Biochemist: The target is UPF0235 protein SMC1_03020, a bacterial protein, and the binder is a nanobody. Residues in each are counted sequentially along the chain.
Target sequence: MRISVRVIPGSSRSDVEPGDPWRVHVHARPAEGKANEELLQILSRHFGVARSAVRILRGHASRSKTVEIGLEDTAMAEDTR
Starting nanobody sequence: DVQLVESGGGLVHPGGSLRLSCAASGRTSGVFLMGWFRQAPGKDREFVAAILWEGGITYYADSVQGRFTISRDNDKNSVYLQMNSLKPEDTAVYYCAAYRTDPGDPGGISKLYWGRGTQVTVSS

Structure prediction before any mutation:
Amino acid sequence: MRISVRVIPGSSRSDVEPGDPWRVHVHARPAEGKANEELLQILSRHFGVARSAVRILRGHASRSKTVEIGLEDTAMAEDTR
Amino acid sequence: DVQLVESGGGLVHPGGSLRLSCAASGRTSGVFLMGWFRQAPGKDREFVAAILWEGGITYYADSVQGRFTISRDNDKNSVYLQMNSLKPEDTAVYYCAAYRTDPGDPGGISKLYWGRGTQVTVSS
Repeated sequence: MRISVRVIPGSSRSDVEPGDPWRVHVHARPAEGKANEELLQILSRHFGVARSAVRILRGHASRSKTVEIGLEDTAMAEDTR
Repeated sequence: DVQLVESGGGLVHPGGSLRLSCAASGRTSGVFLMGWFRQAPGKDREFVAAILWEGGITYYADSVQGRFTISRDNDKNSVYLQMNSLKPEDTAVYYCAAYRTDPGDPGGISKLYWGRGTQVTVSS
């Protein structure tokens, strides 16, 4: 599943707001790498998929990104990791 | 806490159409995404389509884009999958899925709920 994401940096809490784009609040500043890694961890936990199932397809250096979520990696209905 | 009941599966010839339904009940407050997965014999489960509960934004796997349409009925707590131009490769058990967060923590960790599945067979 491919979603459009807007990263909102410098937030006091991590948060995920579904939509077009998805608004994802991260603690990290918009420095490339730290914010991107935090984004991917937040989304992997939110969807309950392995971290490797979430990757940035486009916009690595931008607050506006295209992210792929491999929902097929969701193995259990009730467990969160 | 969320029960999902699929219906509408069956046998159809190639080029035919089917409409799958999924009714959600129980603790549906906090459901933010519903959709469909499928699993063919001997293959891994794969994503088919999903719809956001609010705003109605839709997502499709590349293999079904332009042939399948997901929709929802706000009054019935239901989602539908209209499957057109069916191919033998679409033969699978189709599972309804729902993602739910705690309404007090909507950005938090979600729980995933599955239906029992409905068989779709596309054969001459």
Structures and outcomes here are all computed, not measured, so experiments might show different effects on binding. The first design changes phenylalanine 32 to leucine, in CDR1. Does the binder attach to the target better than before?

Structural biologist: No, it is predicted to attach far less well than the starting design, which stays the running best. The binder's Phe32 lies against the target's Pro18, Trp22 and His46. With leucine, the model settles on no trustworthy placement, so there are no new contacts to read. Leucine is also greasy but has no aromatic ring, which may matter beside Trp22 and His46.

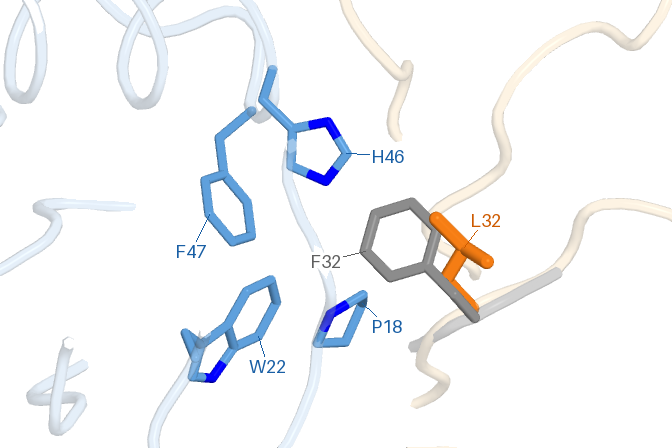
Phenylalanine 32 to leucine, with the variant laid onto the earlier design's pose: old side chain gray, new one orange, and the target's Pro18, Trp22, His46 and Phe47 blue. Each close-up shows one of several predicted models, with close polar atoms joined by dashes; some don't hold up in repeat predictions, and the text doesn't count them.

Biochemist: Next, in CDR3, tyrosine 99 to serine. What does it do to the interaction with the target?

Structural biologist: Nothing notable; the interaction is predicted to hold, and the starting design remains the running best. The binder's Tyr99 rests on the target's Phe47, while serine finds no lasting partner. The binder's own Phe47, in the framework, also loses its contact with the target's Leu71. Serine is probably too small to replace the tyrosine contact, yet the prediction hardly registers the loss.

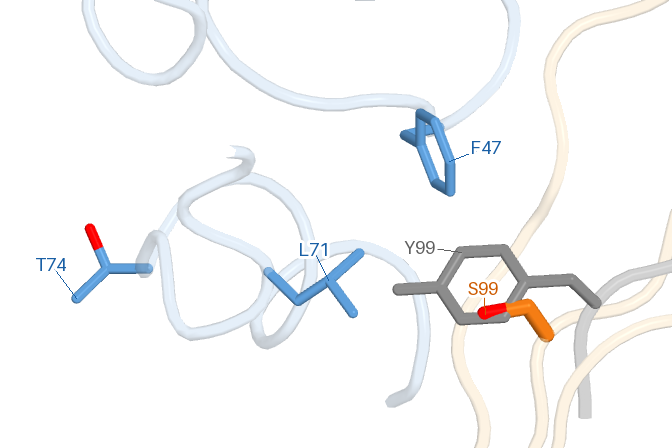
Tyrosine 99 to serine, with the target's Phe47, Leu71 and Thr74.

Biochemist: Now leucine 112 to phenylalanine, late in CDR3. Can it be regarded as beneficial for engagement of the target?

Structural biologist: No, it is predicted to be inconsequential, and the starting design is kept. Leu112 touches the target's Thr74 and Ala77. Phenylalanine sits against Gly19 instead, and the whole pose differs. That shift makes it hard to judge the side chain by itself.

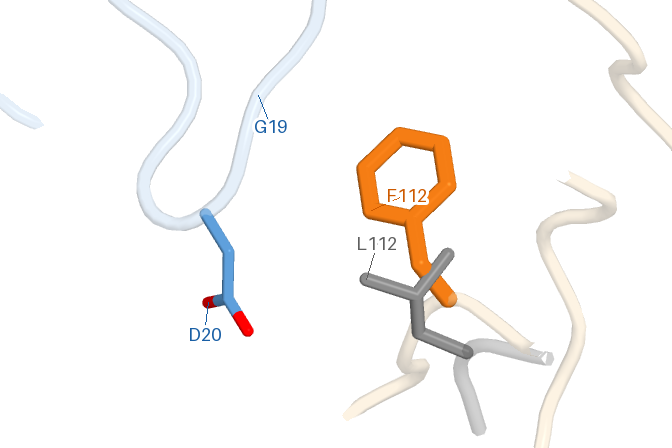
Leucine 112 to phenylalanine, with the old binder laid onto the new pose and the target's Gly19 and Asp20 drawn.

Biochemist: Same position, but leucine 112 to valine. Is the binding to the target going down?

Structural biologist: No, it is predicted to go up instead, so Val112 is carried forward in the new running best. Valine is shorter and only grazes the target's Thr74, giving up the Ala77 contact. Elsewhere, the binder's Tyr99 now reaches Leu71 on the target. That gain may help, but the contacts alone don't fully explain the improvement.

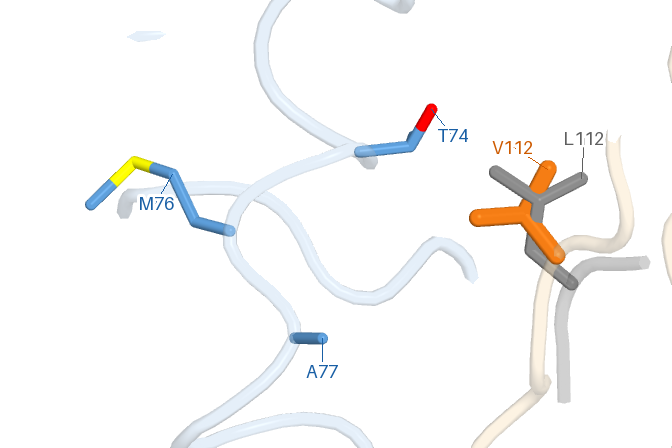
Leucine 112 to valine, with the target's Thr74, Met76 and Ala77.

Biochemist: The next design makes two substitutions in that running best: tyrosine 59 to methionine in CDR2, and isoleucine 109 to glycine in CDR3. Does it attach better than before?

Structural biologist: No, it is predicted to attach far less well, and the Val112 design stays the running best. Tyr59 lies on the target's Met1 and Ile3 and hydrogen-bonds to Trp22; Ile109 lies along Arg45. The new model gives no dependable pose for either replacement. As the two came together, this result can't say which one does the harm.

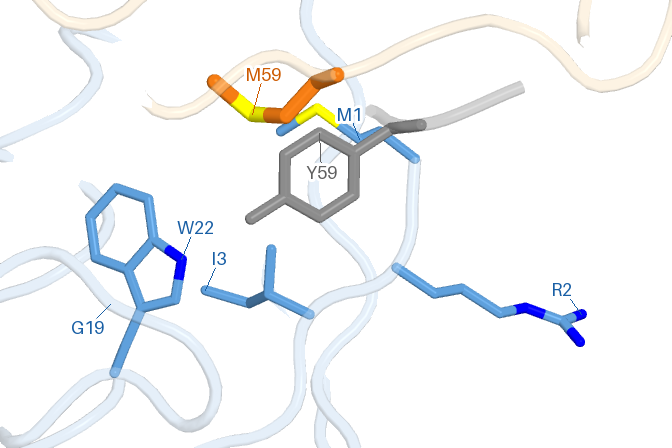
Close-up of tyrosine 59 to methionine, with the target's Met1, Arg2, Ile3, Gly19 and Trp22.

Biochemist: Back at position 112, take valine to glutamine. What does that do to the interaction?

Structural biologist: Nothing notable; it is predicted to hold, and Val112 is retained. Glutamine's side chain hydrogen-bonds to the target's backbone at Gly48 and Leu71 and rests on Thr74. The binder's Leu33 and Tyr99 gain contacts as well. Against that, Phe32 loses Trp22, Leu52 loses Gly19, and the binder's Gly108 loses its backbone hydrogen bond to His46. The gains and losses may roughly cancel.

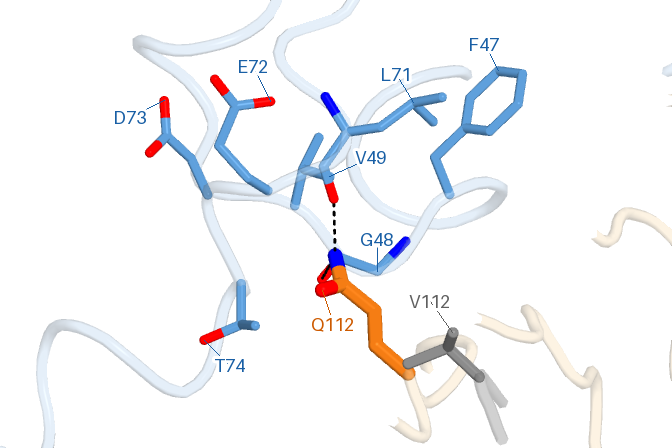
Valine 112 to glutamine, with the target's Phe47, Gly48, Val49, Leu71, Glu72, Asp73 and Thr74.

Biochemist: Two CDR3 substitutions now: isoleucine 109 to proline and valine 112 to leucine. Can the pair be regarded as beneficial?

Structural biologist: No, it is predicted to be inconsequential, and the running best is unchanged. Proline still lies against the target's Arg45, as isoleucine did, and leucine sits more firmly on Thr74 than valine does. The contacts are largely preserved, which fits a level result, though the separate effects remain unknown.

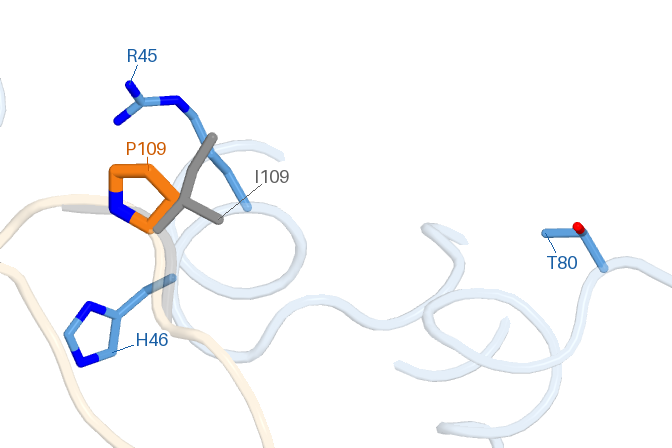
Close-up of isoleucine 109 to proline, with the target's Arg45, His46 and Thr80.

Biochemist: Serine 110 to leucine, again in CDR3. Is the binding going down?

Structural biologist: Yes, it is predicted to go down, and by a lot; Ser110 stays. In the running best, serine pairs backbone to backbone with the target's His46, and its side chain also hydrogen-bonds to that residue's backbone. The leucine version yields no pose worth trusting. Leucine is bulkier and can't form the side-chain hydrogen bond, so either property could be the problem.

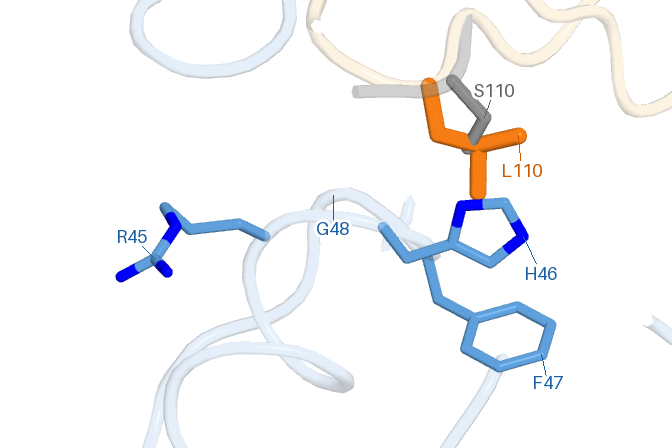
Serine 110 to leucine, with the variant laid onto the earlier design's pose and the target's Arg45, His46, Phe47 and Gly48 drawn.

Biochemist: Tyrosine 59 to methionine, this time alone. Does the binder attach better?

Structural biologist: No, it is predicted to attach far less well, and Tyr59 is kept. So this substitution is enough by itself for a large predicted loss, while the part played by glycine 109 in the earlier pair stays open. Methionine is greasy enough for Met1 and Ile3, but it lacks the hydroxyl group and ring that tyrosine brings to Trp22, a likely reason for the drop.

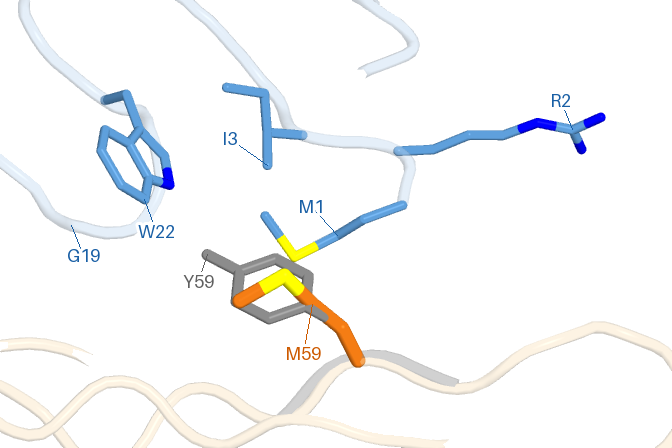
Tyrosine 59 to methionine on its own, with the variant laid onto the earlier design's pose and the target's Met1, Arg2, Ile3, Gly19 and Trp22 drawn.

Biochemist: What does lysine 111 to arginine, in CDR3, do to the interaction?

Structural biologist: Nothing notable; it is predicted to hold, and the running best stands. Neither side chain keeps a steady contact with the target, and both carry a positive charge, so a level result is unsurprising.

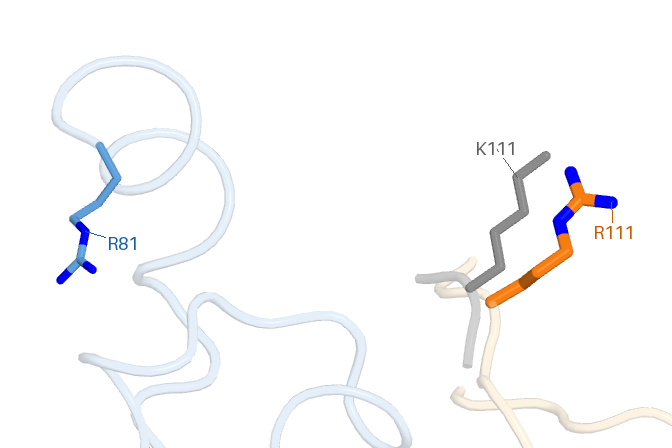
Lysine 111 to arginine, with the target's Arg81.

Biochemist: Another CDR3 pair: threonine 101 to arginine and serine 110 to glycine. Can it be regarded as beneficial?

Structural biologist: Yes, it is predicted to be beneficial, so Arg101 and Gly110 join Val112 in the new running best. Thr101 only brushes the target's His46, whereas arginine lies against it and hydrogen-bonds to it. Gly110 gives up serine's bonds to His46 but pairs backbone to backbone with Arg45. The binder's Leu33 and Tyr99 also gain contacts with Leu71, while Gly108 loses its bond to His46. Arginine's longer, polar side chain plausibly helps, but the credit can't be divided between the two.

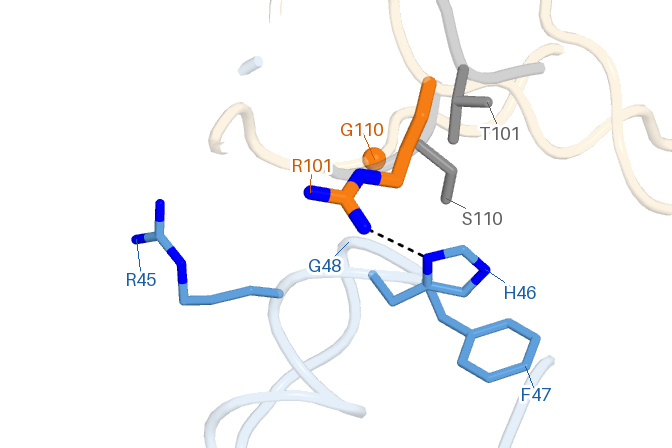
Serine 110 to glycine and threonine 101 to arginine, with the target's Arg45, His46, Phe47 and Gly48.

Biochemist: From there, glycine 110 to asparagine. Is the binding going down?

Structural biologist: Yes, it is predicted to go down sharply, and Gly110 is kept. Asparagine loses the backbone pairing with the target's Arg45 and lies on Gly48 instead. Further off, the binder's Phe32 loses Trp22, Leu33 loses Met1 and Leu52 loses Gly19. A side chain larger than serine's may simply be too big here, which would also suit the leucine result.

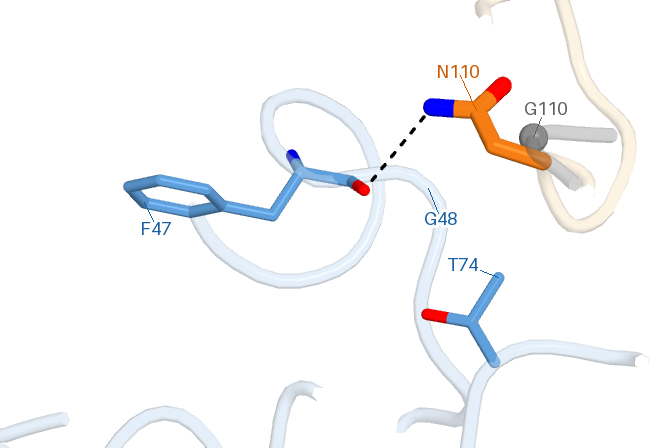
Glycine 110 to asparagine, with the old binder laid onto the new pose and the target's Phe47, Gly48 and Thr74 drawn.

Biochemist: Now phenylalanine 32 to tyrosine together with arginine 101 to proline. Does the binder attach better?

Structural biologist: No, it is predicted to attach far less well, and the running best keeps both original residues. There, Phe32 touches the target's Trp22, His46 and Phe47, and Arg101 holds His46. Neither replacement has a reliable modelled position. Proline can't offer arginine's side-chain hydrogen bond, but tyrosine may contribute to the loss too.

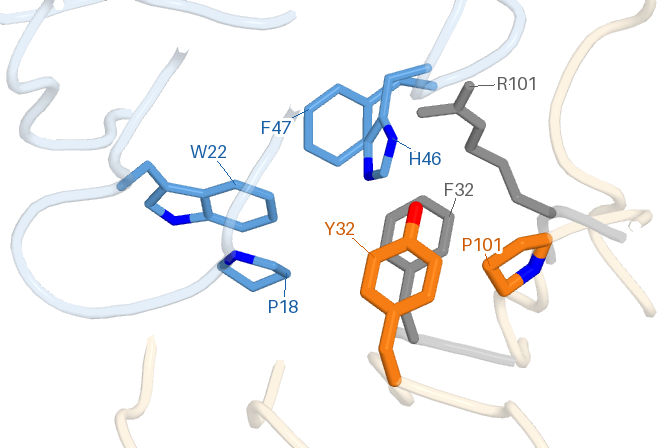
Phenylalanine 32 to tyrosine and arginine 101 to proline, with the target's Pro18, Trp22, His46 and Phe47.

Biochemist: Leucine 33 to glutamine, in CDR1. What does it do to the interaction?

Structural biologist: It is predicted to loosen the interaction greatly, so Leu33 stays. Leucine nestles against the target's Met1 and Leu71, both greasy. Glutamine is about as long but polar, probably a poor match for those neighbors. The model offers no firm pose to check that against.

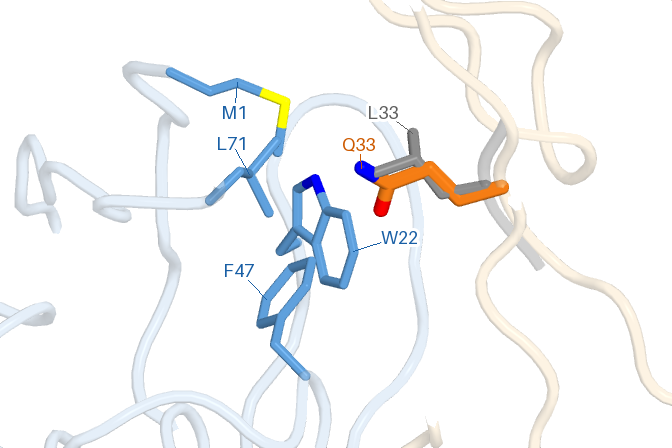
Leucine 33 to glutamine, with the variant laid onto the earlier design's pose and the target's Met1, Trp22, Phe47 and Leu71 drawn.

Biochemist: Isoleucine 109 to leucine. Can it be regarded as beneficial?

Structural biologist: No, it is predicted to be inconsequential, and Ile109 is kept. Leucine still lies on the target's Arg45 and adds a contact with Gly48. The two side chains are similar in size and greasiness, which probably explains the small effect.

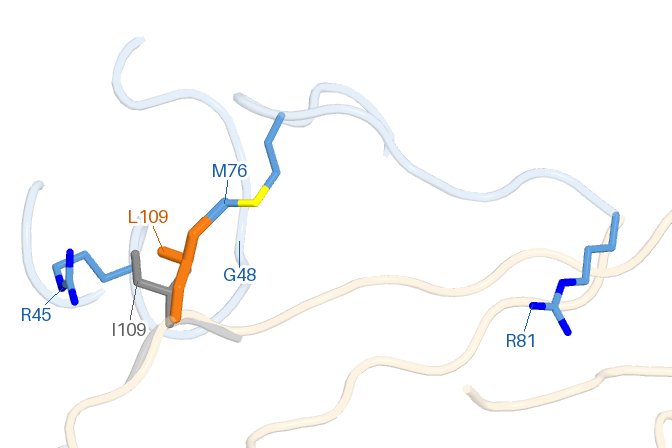
Isoleucine 109 to leucine, with the target's Arg45, Gly48, Met76 and Arg81.

Biochemist: Valine 112 to glutamine again, now alongside Arg101 and Gly110. Is the binding going down?

Structural biologist: No, it is predicted to go up instead, and Gln112 replaces Val112 in the new running best. Valine touches only Thr74; glutamine's side chain hydrogen-bonds to the target's backbone at Phe47, Gly48 and Asp73. The binder's Trp114 also gains Glu72. Glutamine can form hydrogen bonds that valine can't, but it did so earlier without a predicted gain. This time no contacts are lost elsewhere, so the surrounding residues may matter.

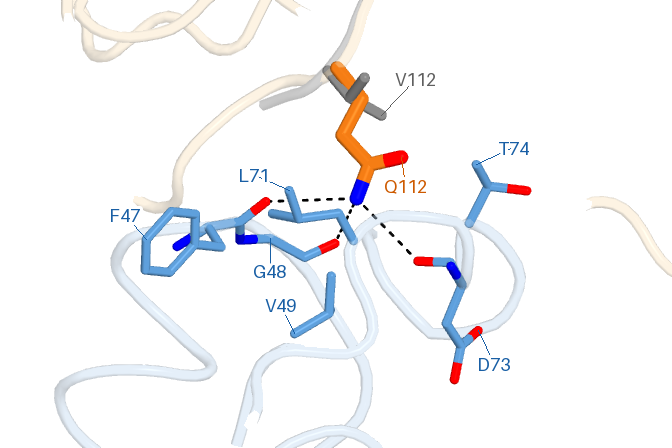
Valine 112 to glutamine beside Arg101 and Gly110, with the target's Phe47, Gly48, Val49, Leu71, Asp73 and Thr74.

Biochemist: Tryptophan 53 to leucine, in CDR2. Does the binder attach better?

Structural biologist: No, it is predicted to attach about as before, and Trp53 is kept. Neither residue has a steady contact with the target, so even a large change in size has little to act on.

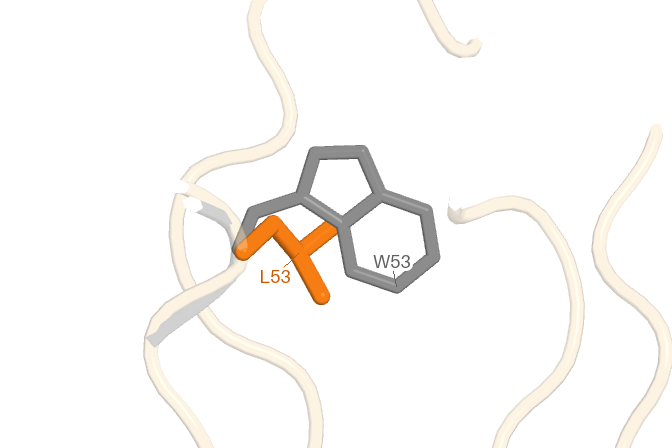
Tryptophan 53 to leucine, with no target residue close enough to be drawn.

Biochemist: Phenylalanine 32 to tryptophan, with arginine 101 to valine. What does the pair do to the interaction?

Structural biologist: It is predicted to loosen the interaction greatly, and the running best is unchanged. Tryptophan still touches the target's Trp22, His46 and Phe47, but valine barely meets His46 and loses arginine's hydrogen bond. The binder's Leu33 loses Leu71, Leu52 loses Trp22, and Gln112 loses its bond to Asp73. The damage spreads beyond the two sites, and its source can't be assigned to either one.

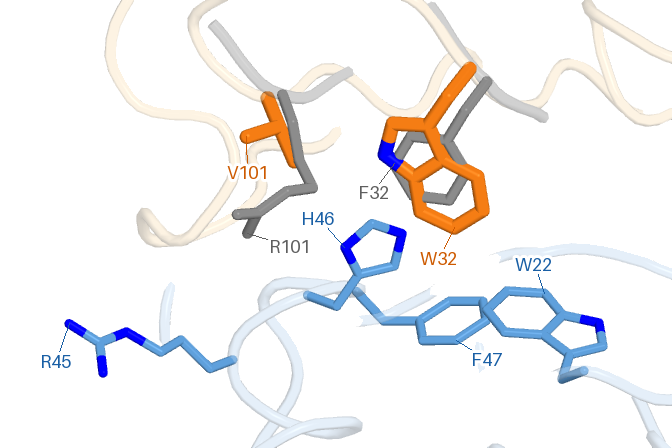
Phenylalanine 32 to tryptophan and arginine 101 to valine, with the target's Trp22, Arg45, His46 and Phe47.

Biochemist: And phenylalanine 32 to valine, by itself. Can it be regarded as beneficial?

Structural biologist: No, it is predicted to be strongly detrimental, and Phe32 stays. Valine keeps His46 and touches Pro18, but loses the target's Trp22 and Phe47. Tyr99 gains the target's Phe47, while the binder's Leu33 and its own Phe47 both lose Leu71. Valine is smaller and not aromatic, so it probably fills this site poorly, much like leucine.

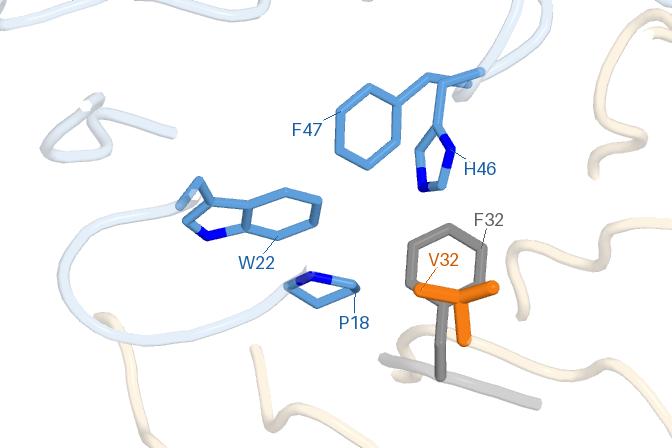
Phenylalanine 32 to valine, with the target's Pro18, Trp22, His46 and Phe47.

Biochemist: Which design is the overall best, then?

Structural biologist: The one carrying Arg101, Gly110 and Gln112. It is predicted to bind far better than the starting design, though its modelled interface earns only moderate confidence.
Final nanobody sequence: DVQLVESGGGLVHPGGSLRLSCAASGRTSGVFLMGWFRQAPGKDREFVAAILWEGGITYYADSVQGRFTISRDNDKNSVYLQMNSLKPEDTAVYYCAAYRRDPGDPGGIGKQYWGRGTQVTVSS

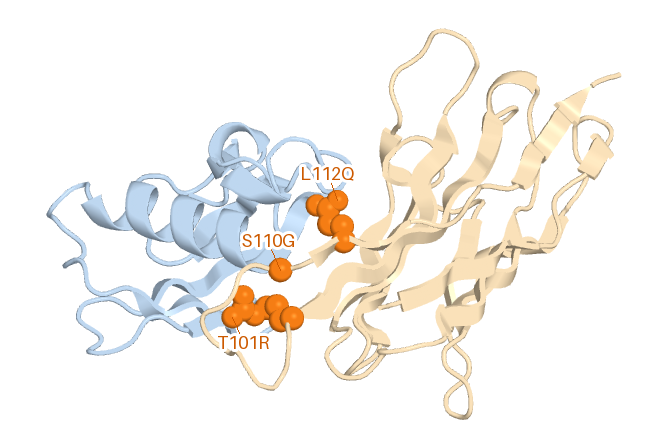
The whole final complex, with the target pale blue, the binder pale orange, and the side chains that differ from the start shown as orange spheres.

Biochemist: So what does this target want from a binder?

Structural biologist: The predictions favor an aromatic and greasy core. Phenylalanine at 32 suits the target's Trp22, His46 and Phe47; leucine and valine each fare far worse alone, while tyrosine and tryptophan were tried only with changes at 101. Position 33 favors a greasy side chain against Met1 and Leu71, and glutamine there is best avoided. Tyrosine at 59 serves Met1, Ile3 and Trp22, and methionine is no substitute.

Biochemist: And in CDR3?

Structural biologist: Position 110 favors a very small residue close to Arg45 and His46: serine and glycine both appear in running bests, while leucine and asparagine are costly. Arginine at 101 looks useful against His46, though it arrived together with Gly110, and its replacements came with changes at 32. Position 112 is tolerant, and glutamine, which can reach the target's backbone, is favored once Arg101 and Gly110 are in place. At 109, leucine does as well as isoleucine. Positions 53 and 111, which have no steady contact, offered nothing in the substitutions tried.